# Mutations in a minibinder against an alpha/beta fold hydrolase

The target is an alpha/beta fold hydrolase from Actinomycetes.

Target sequence: MTGDPLVLIHGAQHGGWCWRETLGPLRGLGYDAHAITLTGLGERAHLLTPDVDLNTHITDVLALIEAEELTGVTLVGHSYGGLVAAGVTAALRHPAVRRLVHLDSVVPVDGDSVITATQYGDLIAQARTVADGVAVIPVGDATAMGVRGDDLAWVRRRMTAQPYATVTTPLHLPDGWNDGVEQVYLRCVTEPGAEPRPAPPRVDESAGWRYFELHSGHDAMVDAPGELVALLDKVCAGEEAVA

Starting binder sequence: MKKFNIKDYPKAFFFYLFFDDDGELGLRFVSENGDTVTIRKKDGKVYVTVEDEDGETETYEEDSEADLLK

Backbone model:
């Protein structure tokens, strides 16, 4: 039997390419790790149509899980990918989804879209641009995420526009959608302090959520891949499940 | 008294959402002029910090996110 299945879901304007430095090491530790590229992004940018939305991306991940016959999967959702992962969890439930790892993302509730999950939705909506008949958020300057040096050039060369419909589609997260699913939040922190920061909204440690800080920029899989791999290994090793 | 005006900072087309030290959600982008604009909320007020390419900063205070769109 193969190792524990992991599905790595990239954020906005990214692609499966962003996991290049984590995928091999995770597999070297024995994980059955998969990095998806969502429709209309990355090396699949040629598939962009006006119909590509958040449900398209949820379906992309569901199709991967089915084709690879994955069970008891750990989903790692980076940023926007956290909303995709939540939608996948709502569709499959526990035990098909064992664990949901939120990597530096906003934790959604039922009805949230990217635009409505924050108080900044109106500002984000102003980035909407129509290109070749499709509404997108064009590629911006990756320095806003804290990516620097050679990594910045590497990321910038690979970024592709985000389909705008993906940021306006509401999630359907019915009551109990995450019952039994282990919740983990990994926060990217560029300036670690002496004391832990408050957990982000909706991270509920009293309900068994686990919260970790990771010394990295927003693209931890690019600028701190070794630390991310080590932390994912710790999370998946069941250290919190010691009897 | 100088007011923040979003149109003075033509938007870079990538918005980064982050959680600040107090656990509040913020928004950051780099404008086409190379200015880094950081918007965060603290104690019910909205703060905008603009940092130019030389590292010089200016901070504005607004009563709400809606005031940023004027």
């Amino acid at each position: 039997m193969t190792g524990d299945p992991l599905v790595l879901i990239h954020g906005a304007q990214h692609g499966g390419w962003c996991w290049r430095e984590t995928l091999g090491p995770l597999r070297g530790l024995g994980y059955d790790a998969h990095a998806i590229t969502l429709t209309g992004l990355g090396e699949r940018a040629h598939l962009l149509t006006p119909d590509v939305d958040l449900n398209t991306h949820i379906t992309d991940v569901l199709a991967l899980i089915e084709a690879e016959e994955l069970t008891g999967v750990t989903l790692v959702g980076h940023s926007y990918g956290g909303l995709v992962a939540a939608g996948v969890t709502a569709a499959l439930r526990h035990p098909a989804v064992r664990r949901l790892v939120h990597l530096d993302s906003v934790v959604p509730v039922d009805g949230d879209s990217v635009i409505t999950a924050t108080q900044y939705g109106d500002l984000i909506a102003q980035a909407r641009t129509v290109a070749d008949g499709v509404a997108v958020i064009p590629v911006g300057d990756a320095t806003a995420m804290g990516v620097r040096g050679d990594d910045l050039a590497w990321v910038r060369r690979r970024m592709t526009a985000q389909p705008y419909a993906t940021v306006t589609t509401p999630l359907h997260l019915p009551d109990g959608w995450n019952d039994g699913v282990e919740q983990v939040y990994l926060r990217c922190v560029t300036e670690p302090g002496a004391e832990p920061r408050p957990a982000p909204p909706r991270v509920d440690e009293s309900a068994g959520w686990r919260y970790f800080e990771l010394h990295s920029g927003h693209d931890a899989m690019v600028d701190a891949p070794g630390e991310l791999v080590a932390l994912l290994d710790k999370v998946c090793a069941g250290e919190e499940a010691v009897a | 008294m100088k007011k923040f005006n979003i149109k003075d900072y033509p938007k870079a087309f990538f918005f980064y959402l982050f959680f600040d030290d107090d656990g509040e959600l913020g928004l950051r982008f780099v404008s086409e002029n190379g200015d880094t604009v950081t918007i965060r909320k603290k104690d019910g007020k909205v703060y905008v910090t603009v940092e130019d390419e030389d590292g010089e900063t200016e901070t504005y205070e607004e009563d709400s996110e809606a005031d940023l769109l004027k």

All structures and binding changes described here are computed predictions, not laboratory measurements.

## Design 1: Y16Q + F19Y

The starting binder is the initial reference, meaning the best design so far. In its first strand, Y16 rests against target A144, M145 and H218, while F19 meets target V106, P200, P201 and R187. Modeled together, Y16Q + F19Y appear to leave binding about unchanged, and neither is kept. The pose shifts: Q16 hydrogen-bonds to H218 but loses A144 and M145, and Y19 retains the phenylalanine's contacts.

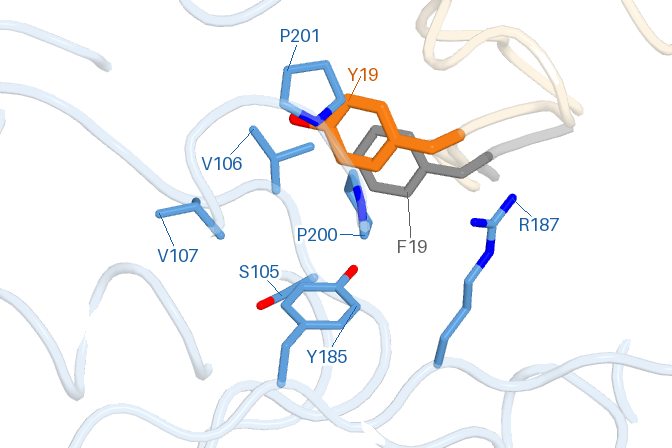
F19Y near target V106, R187, P200 and P201, with the old side chain gray, the new one orange and target residues blue. In every panel, a dashed line is a polar contact in that particular model; the text counts only contacts that most of the models share.

## Design 2: G26P + E65Y

Binder G26, in the second strand, grazes target Y120, and the helical E65 lies against target Q119 and Y120. Should the binder carry G26P + E65Y, its predicted affinity falls sharply, so the reference stands. No reliable pose emerges. Proline lacks a backbone amide hydrogen and may disrupt the sheet, although E65Y could also contribute.

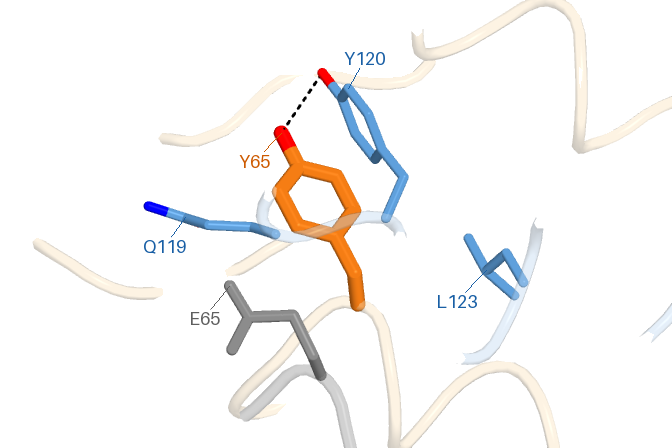
E65Y beside target Q119, Y120 and L123.

## Design 3: D20N + I39V

Binder D20, in the first strand, makes a backbone hydrogen bond to target R187, and I39, in the third, touches target Y120. Predicted binding after D20N + I39V is on par with that of the reference, which is retained. Both contacts survive, plausibly because a backbone bond needs no acidic side chain and valine preserves isoleucine's branched, nonpolar character.

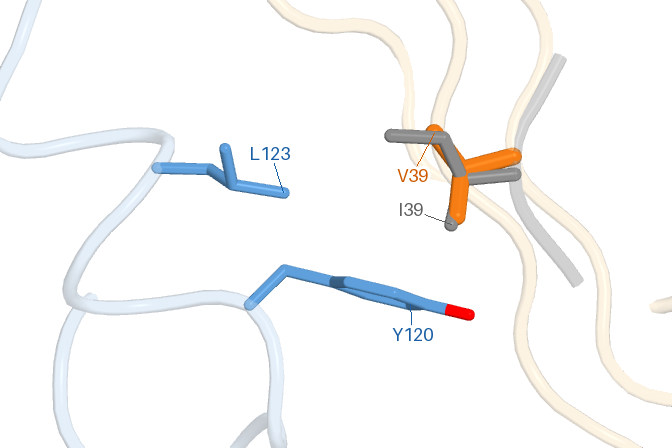
I39V beside target Y120 and L123.

## Design 4: F14Y + E65D

Binder F14, in the first strand, contacts target Q13, G140 and M145, while E65 meets target Q119 and Y120. When modeled, F14Y + E65D appears to make little difference to binding and is set aside. In a shifted pose, Y14 lies against target H14, L152 and M159 and hydrogen-bonds to D219. The shorter D65 has no stable contact and binder Y16 loses target A144 and M145, so gains and losses may cancel.

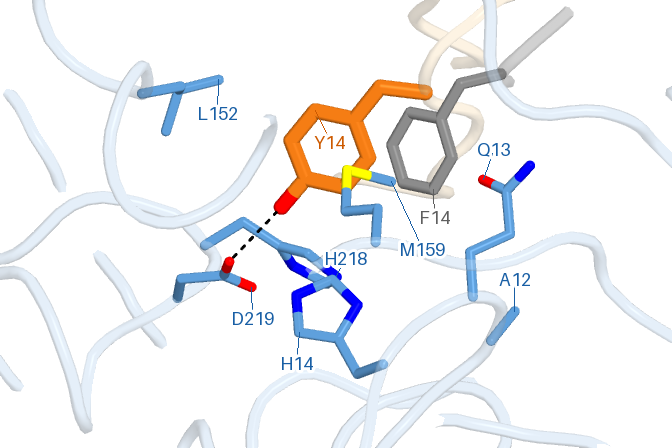
F14Y among target H14, L152, M159 and D219.

## Design 5: L17R + G26Y

Binder L17, in the first strand, lightly brushes target V106, T118, Y120 and H218, and G26 also skims Y120. With L17R + G26Y, affinity is expected to fall, and the pair is dropped. The binder cannot be placed with confidence, so contacts offer no explanation. A charge near nonpolar groups or a ring replacing glycine might each fit poorly.

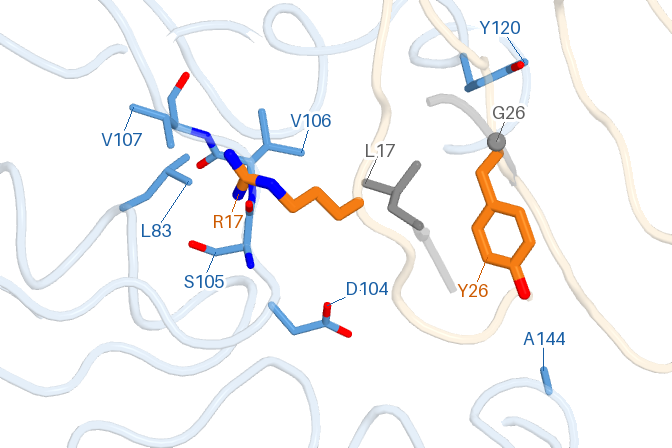
L17R + G26Y laid onto the reference pose, near target D104, V106 and Y120.

## Design 6: G23N + R40F

Binder G23, in the second strand, only just reaches target P198 and P201, and R40, in the third, grazes target Y120. Computed binding after G23N + R40F is better than that of the reference, which this design replaces. N23 hydrogen-bonds to target R187 and the backbone of P198 and A199, and leans on P201, whereas F40 finds no lasting partner. The asparagine amide seems suited to this loop's polar backbone, but its contribution is not isolated.

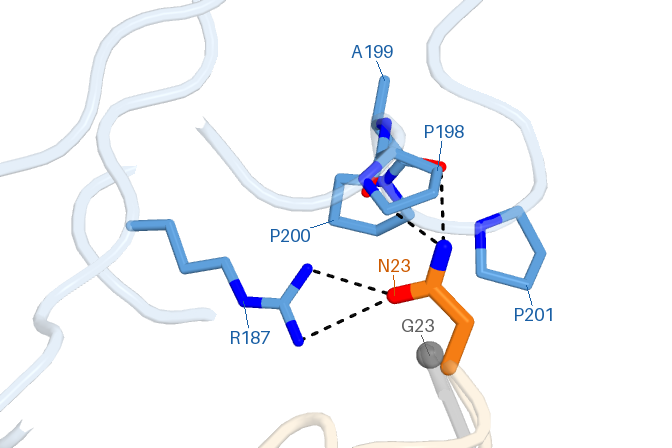
G23N beside target R187, P198, A199 and P201.

## Design 7: A12E + F13I

The binder's loop residue A12 brushes target A127, and F13, in the first strand, covers target P138 and G140. What is modeled here is A12E + F13I, which appears to impair binding and is discarded. E12 makes no persistent contact, and I13 meets A127 in place of P138 and G140. A flat aromatic ring may suit that target loop better than a branched side chain.

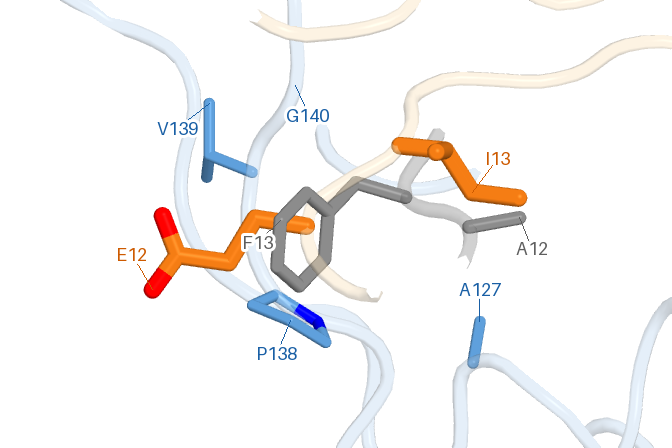
A12E + F13I near target A127, P138, V139 and G140.

## Design 8: D21K + L69P

Binder D21, in a loop, forms a salt bridge with target R197, and the helical L69 rests on target Y120 and L123. Should the binder carry D21K + L69P, its computed affinity drops steeply, leaving the reference in place. There is no dependable pose. Lysine may repel R197 and proline may distort the helix end, but the two effects cannot be separated.

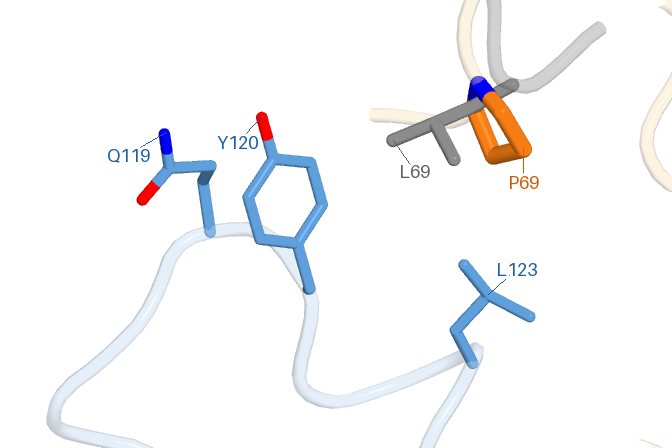
L69P laid onto the reference pose, beside target Q119, Y120 and L123.

## Design 9: A12G + F19Y

Binder A12 skims target A127, while F19 now contacts target Y185, P200 and P201 and makes a backbone hydrogen bond to R187. Predicted binding after A12G + F19Y exceeds that of the reference, and both mutations are carried forward. G12 remains marginal. Y19 trades P201 for target V106 and adds a hydrogen bond to the V107 backbone, presumably through its hydroxyl. That bond is absent in design 1, which may explain the differing outcomes, though added flexibility at G12 could also matter.

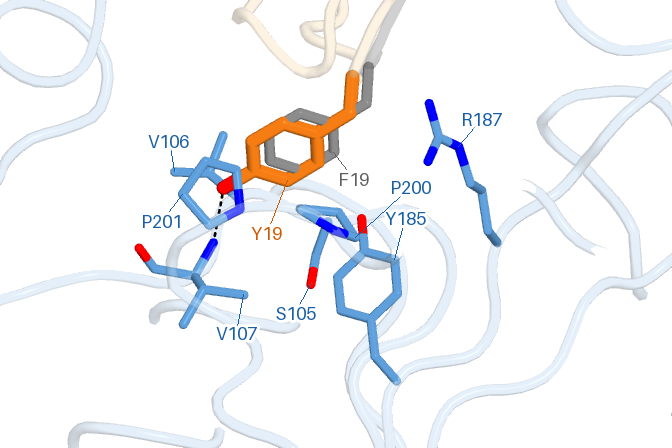
F19Y among target V106, V107, Y185, R187 and P200.

## Design 10: K11P + L25A + D52E

The binder's loop residue K11 grazes target Q126 to T129, L25 in the second strand touches target V106, and D52 in the fourth has no stable contact. Modeled together, K11P + L25A + D52E appear to enhance binding, giving a new reference. P11 settles against target L123 and Q126. A25 keeps V106 and adds target T118, including a backbone hydrogen bond, and binder F15 gains target V167. E52 stays unengaged. Proline may steady the loop against the target helix and alanine may let the strand approach more closely, but neither is tested alone.

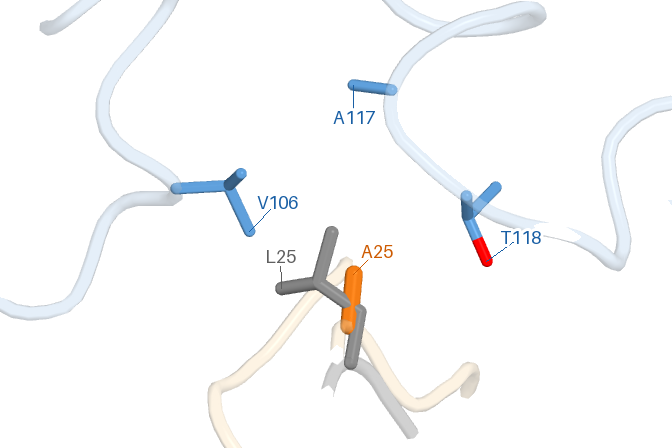
L25A beside target V106, A117 and T118.

## Design 11: P11A + Y16L + N23G

Binder P11 contacts target L123 and Q126, Y16 touches target H218, and N23 hydrogen-bonds to target R187, P198 and A199. With P11A + Y16L + N23G, predicted affinity holds roughly steady, and the reference is unchanged. A11 touches Q126 and makes a backbone hydrogen bond to it, L16 keeps H218, and G23 loses the asparagine's bonds. Those bonds therefore seem dispensable here, unless the other mutations compensate.

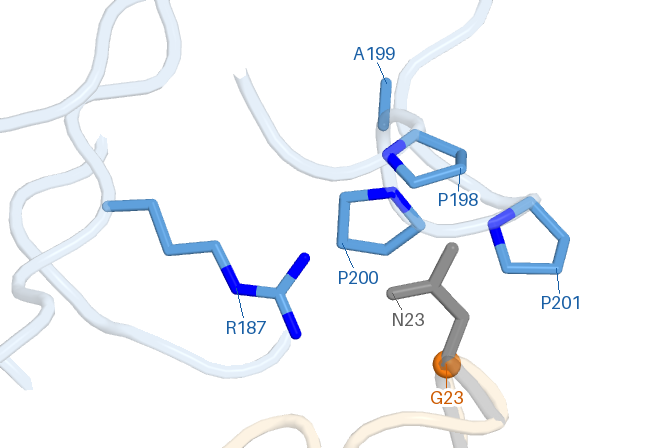
N23G beside target R187, P198, A199 and P200.

## Design 12: F13Y + F14L + I39E

Binder F13 lies along target P138 to G140, F14 meets target Q13, M145 and M159, and I39 touches target Y120. Computed binding after F13Y + F14L + I39E is far worse than that of the reference, so none is kept. Y13 forms backbone hydrogen bonds with Q13 and P138, L14 exchanges Q13 for target G140 to A142, and E39 lies against target Y120 and L123. Binder A25 loses its bond to target T118. A carboxylate on a nonpolar patch may be costly, as may losing the ring at binder position 14.

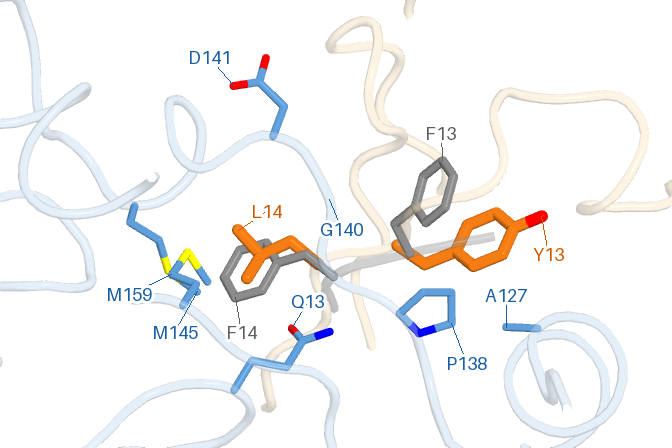
F13Y + F14L among target Q13, P138, G140, M145 and M159.

## Design 13: P11D + N23G

Binder P11 sits on target L123 and Q126, while N23 bonds to target R187, P198 and A199. Should the binder carry P11D + N23G, its predicted affinity falls greatly, and the reference stays. D11 has no lasting contact and G23 merely brushes target P201. Binder F13 loses target P138 and G140, and F15 loses target V167. Since N23G is tolerated in design 11, aspartate is the likelier cause, perhaps because its charge suits the surface around L123 less well than proline or alanine does.

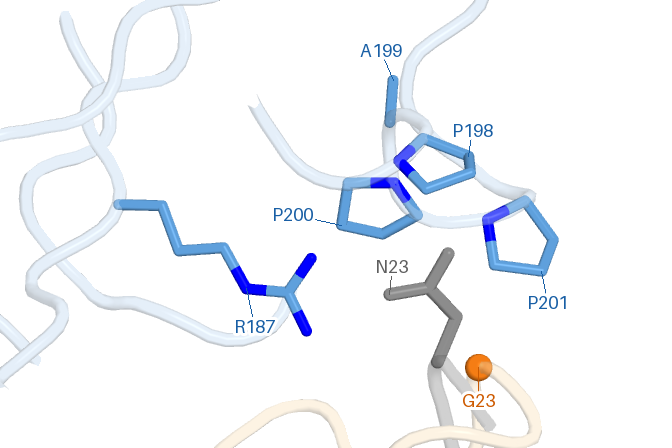
N23G near target R187, P198 and P201.

## Design 14: N23H + L27F

Alongside its hydrogen bonds, binder N23 touches target P200 and P201, while L27, in the same strand, nestles against target Y120, L123 and I124. When modeled, N23H + L27F appears to impair binding severely and is not adopted. H23 keeps the prolines but loses the bonds, and F27 retains the leucine's partners. Binder F14 loses target Q13, and F15 loses target V167. Because glycine can be tolerated at position 23, added bulk at either site seems a better explanation than the lost bonds alone.

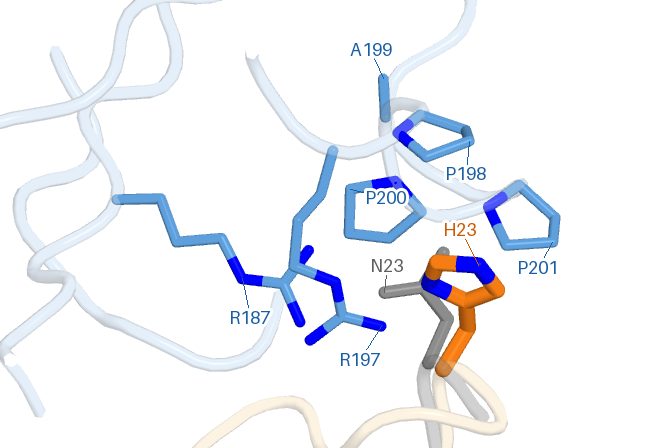
N23H beside target R187, P198, P200 and P201.

## Design 15: N23V + V46F

Binder N23 engages target R187 and the loop from P198 to P201, while V46, in the fourth strand, scarcely reaches target Y120. Predicted binding after N23V + V46F is much weaker than that of the reference, and the pair is dropped. Without a trustworthy pose, the cause is uncertain. Branched valine might crowd the target loop, or phenylalanine might disturb the binder's own packing.

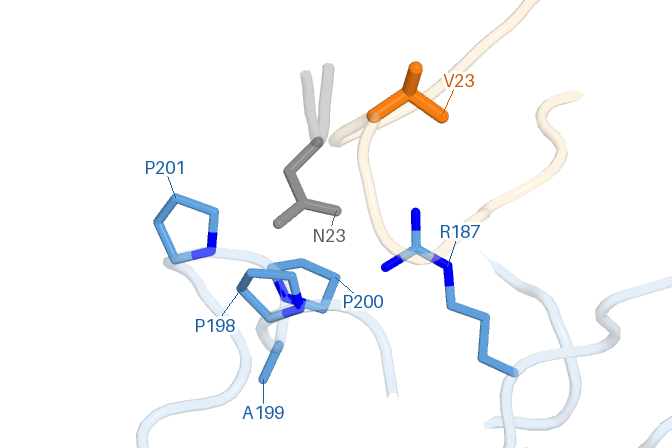
N23V laid onto the reference pose, near target R187 and P198 to P201.

## The final design and what the predictions favor

Design 10 is the best overall and is predicted to bind far better than the starting binder. It carries K11P + A12G + F19Y + G23N + L25A + R40F + D52E.

Final binder sequence: MKKFNIKDYPPGFFFYLFYDDDNEAGLRFVSENGDTVTIFKKDGKVYVTVEEEDGETETYEEDSEADLLK

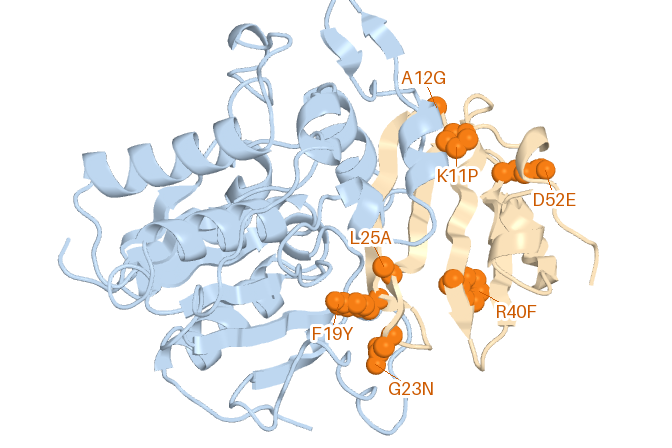
The final complex, with the target pale blue, the binder pale orange and side chains that differ from the start as orange spheres.

The predictions favor a largely nonpolar interface carried by the binder's first two strands, although every preference is inferred from grouped mutations. Aromatic F13 covers target P138 to G140, F14 meets target M145 and M159, and F15 reaches target V114, I124, I137 and V167. Aliphatic L17 and small A25 fit against target V106 and T118, while L27, I39 and L69 gather around target Y120. Proline, or apparently alanine, suits binder position 11, next to a small residue at 12.

The favored polar contacts center on target R187. They come from tyrosine at binder position 19, which also bonds to the target's V107 backbone, the backbone at 20, and asparagine at 23, where glycine can also be tolerated. An acid at 21 pairs with target R197. Binder position 16 appears permissive, and 40 and 52 make no steady contact.

The predictions disfavor designs that put charge at binder positions 11, 12, 17 or 39, reverse it at 21, or remove the rings at 13 or 14. They also argue against bulky or branched replacements at 23, larger residues at 26, 27 or 46, and proline within the second strand or the helix.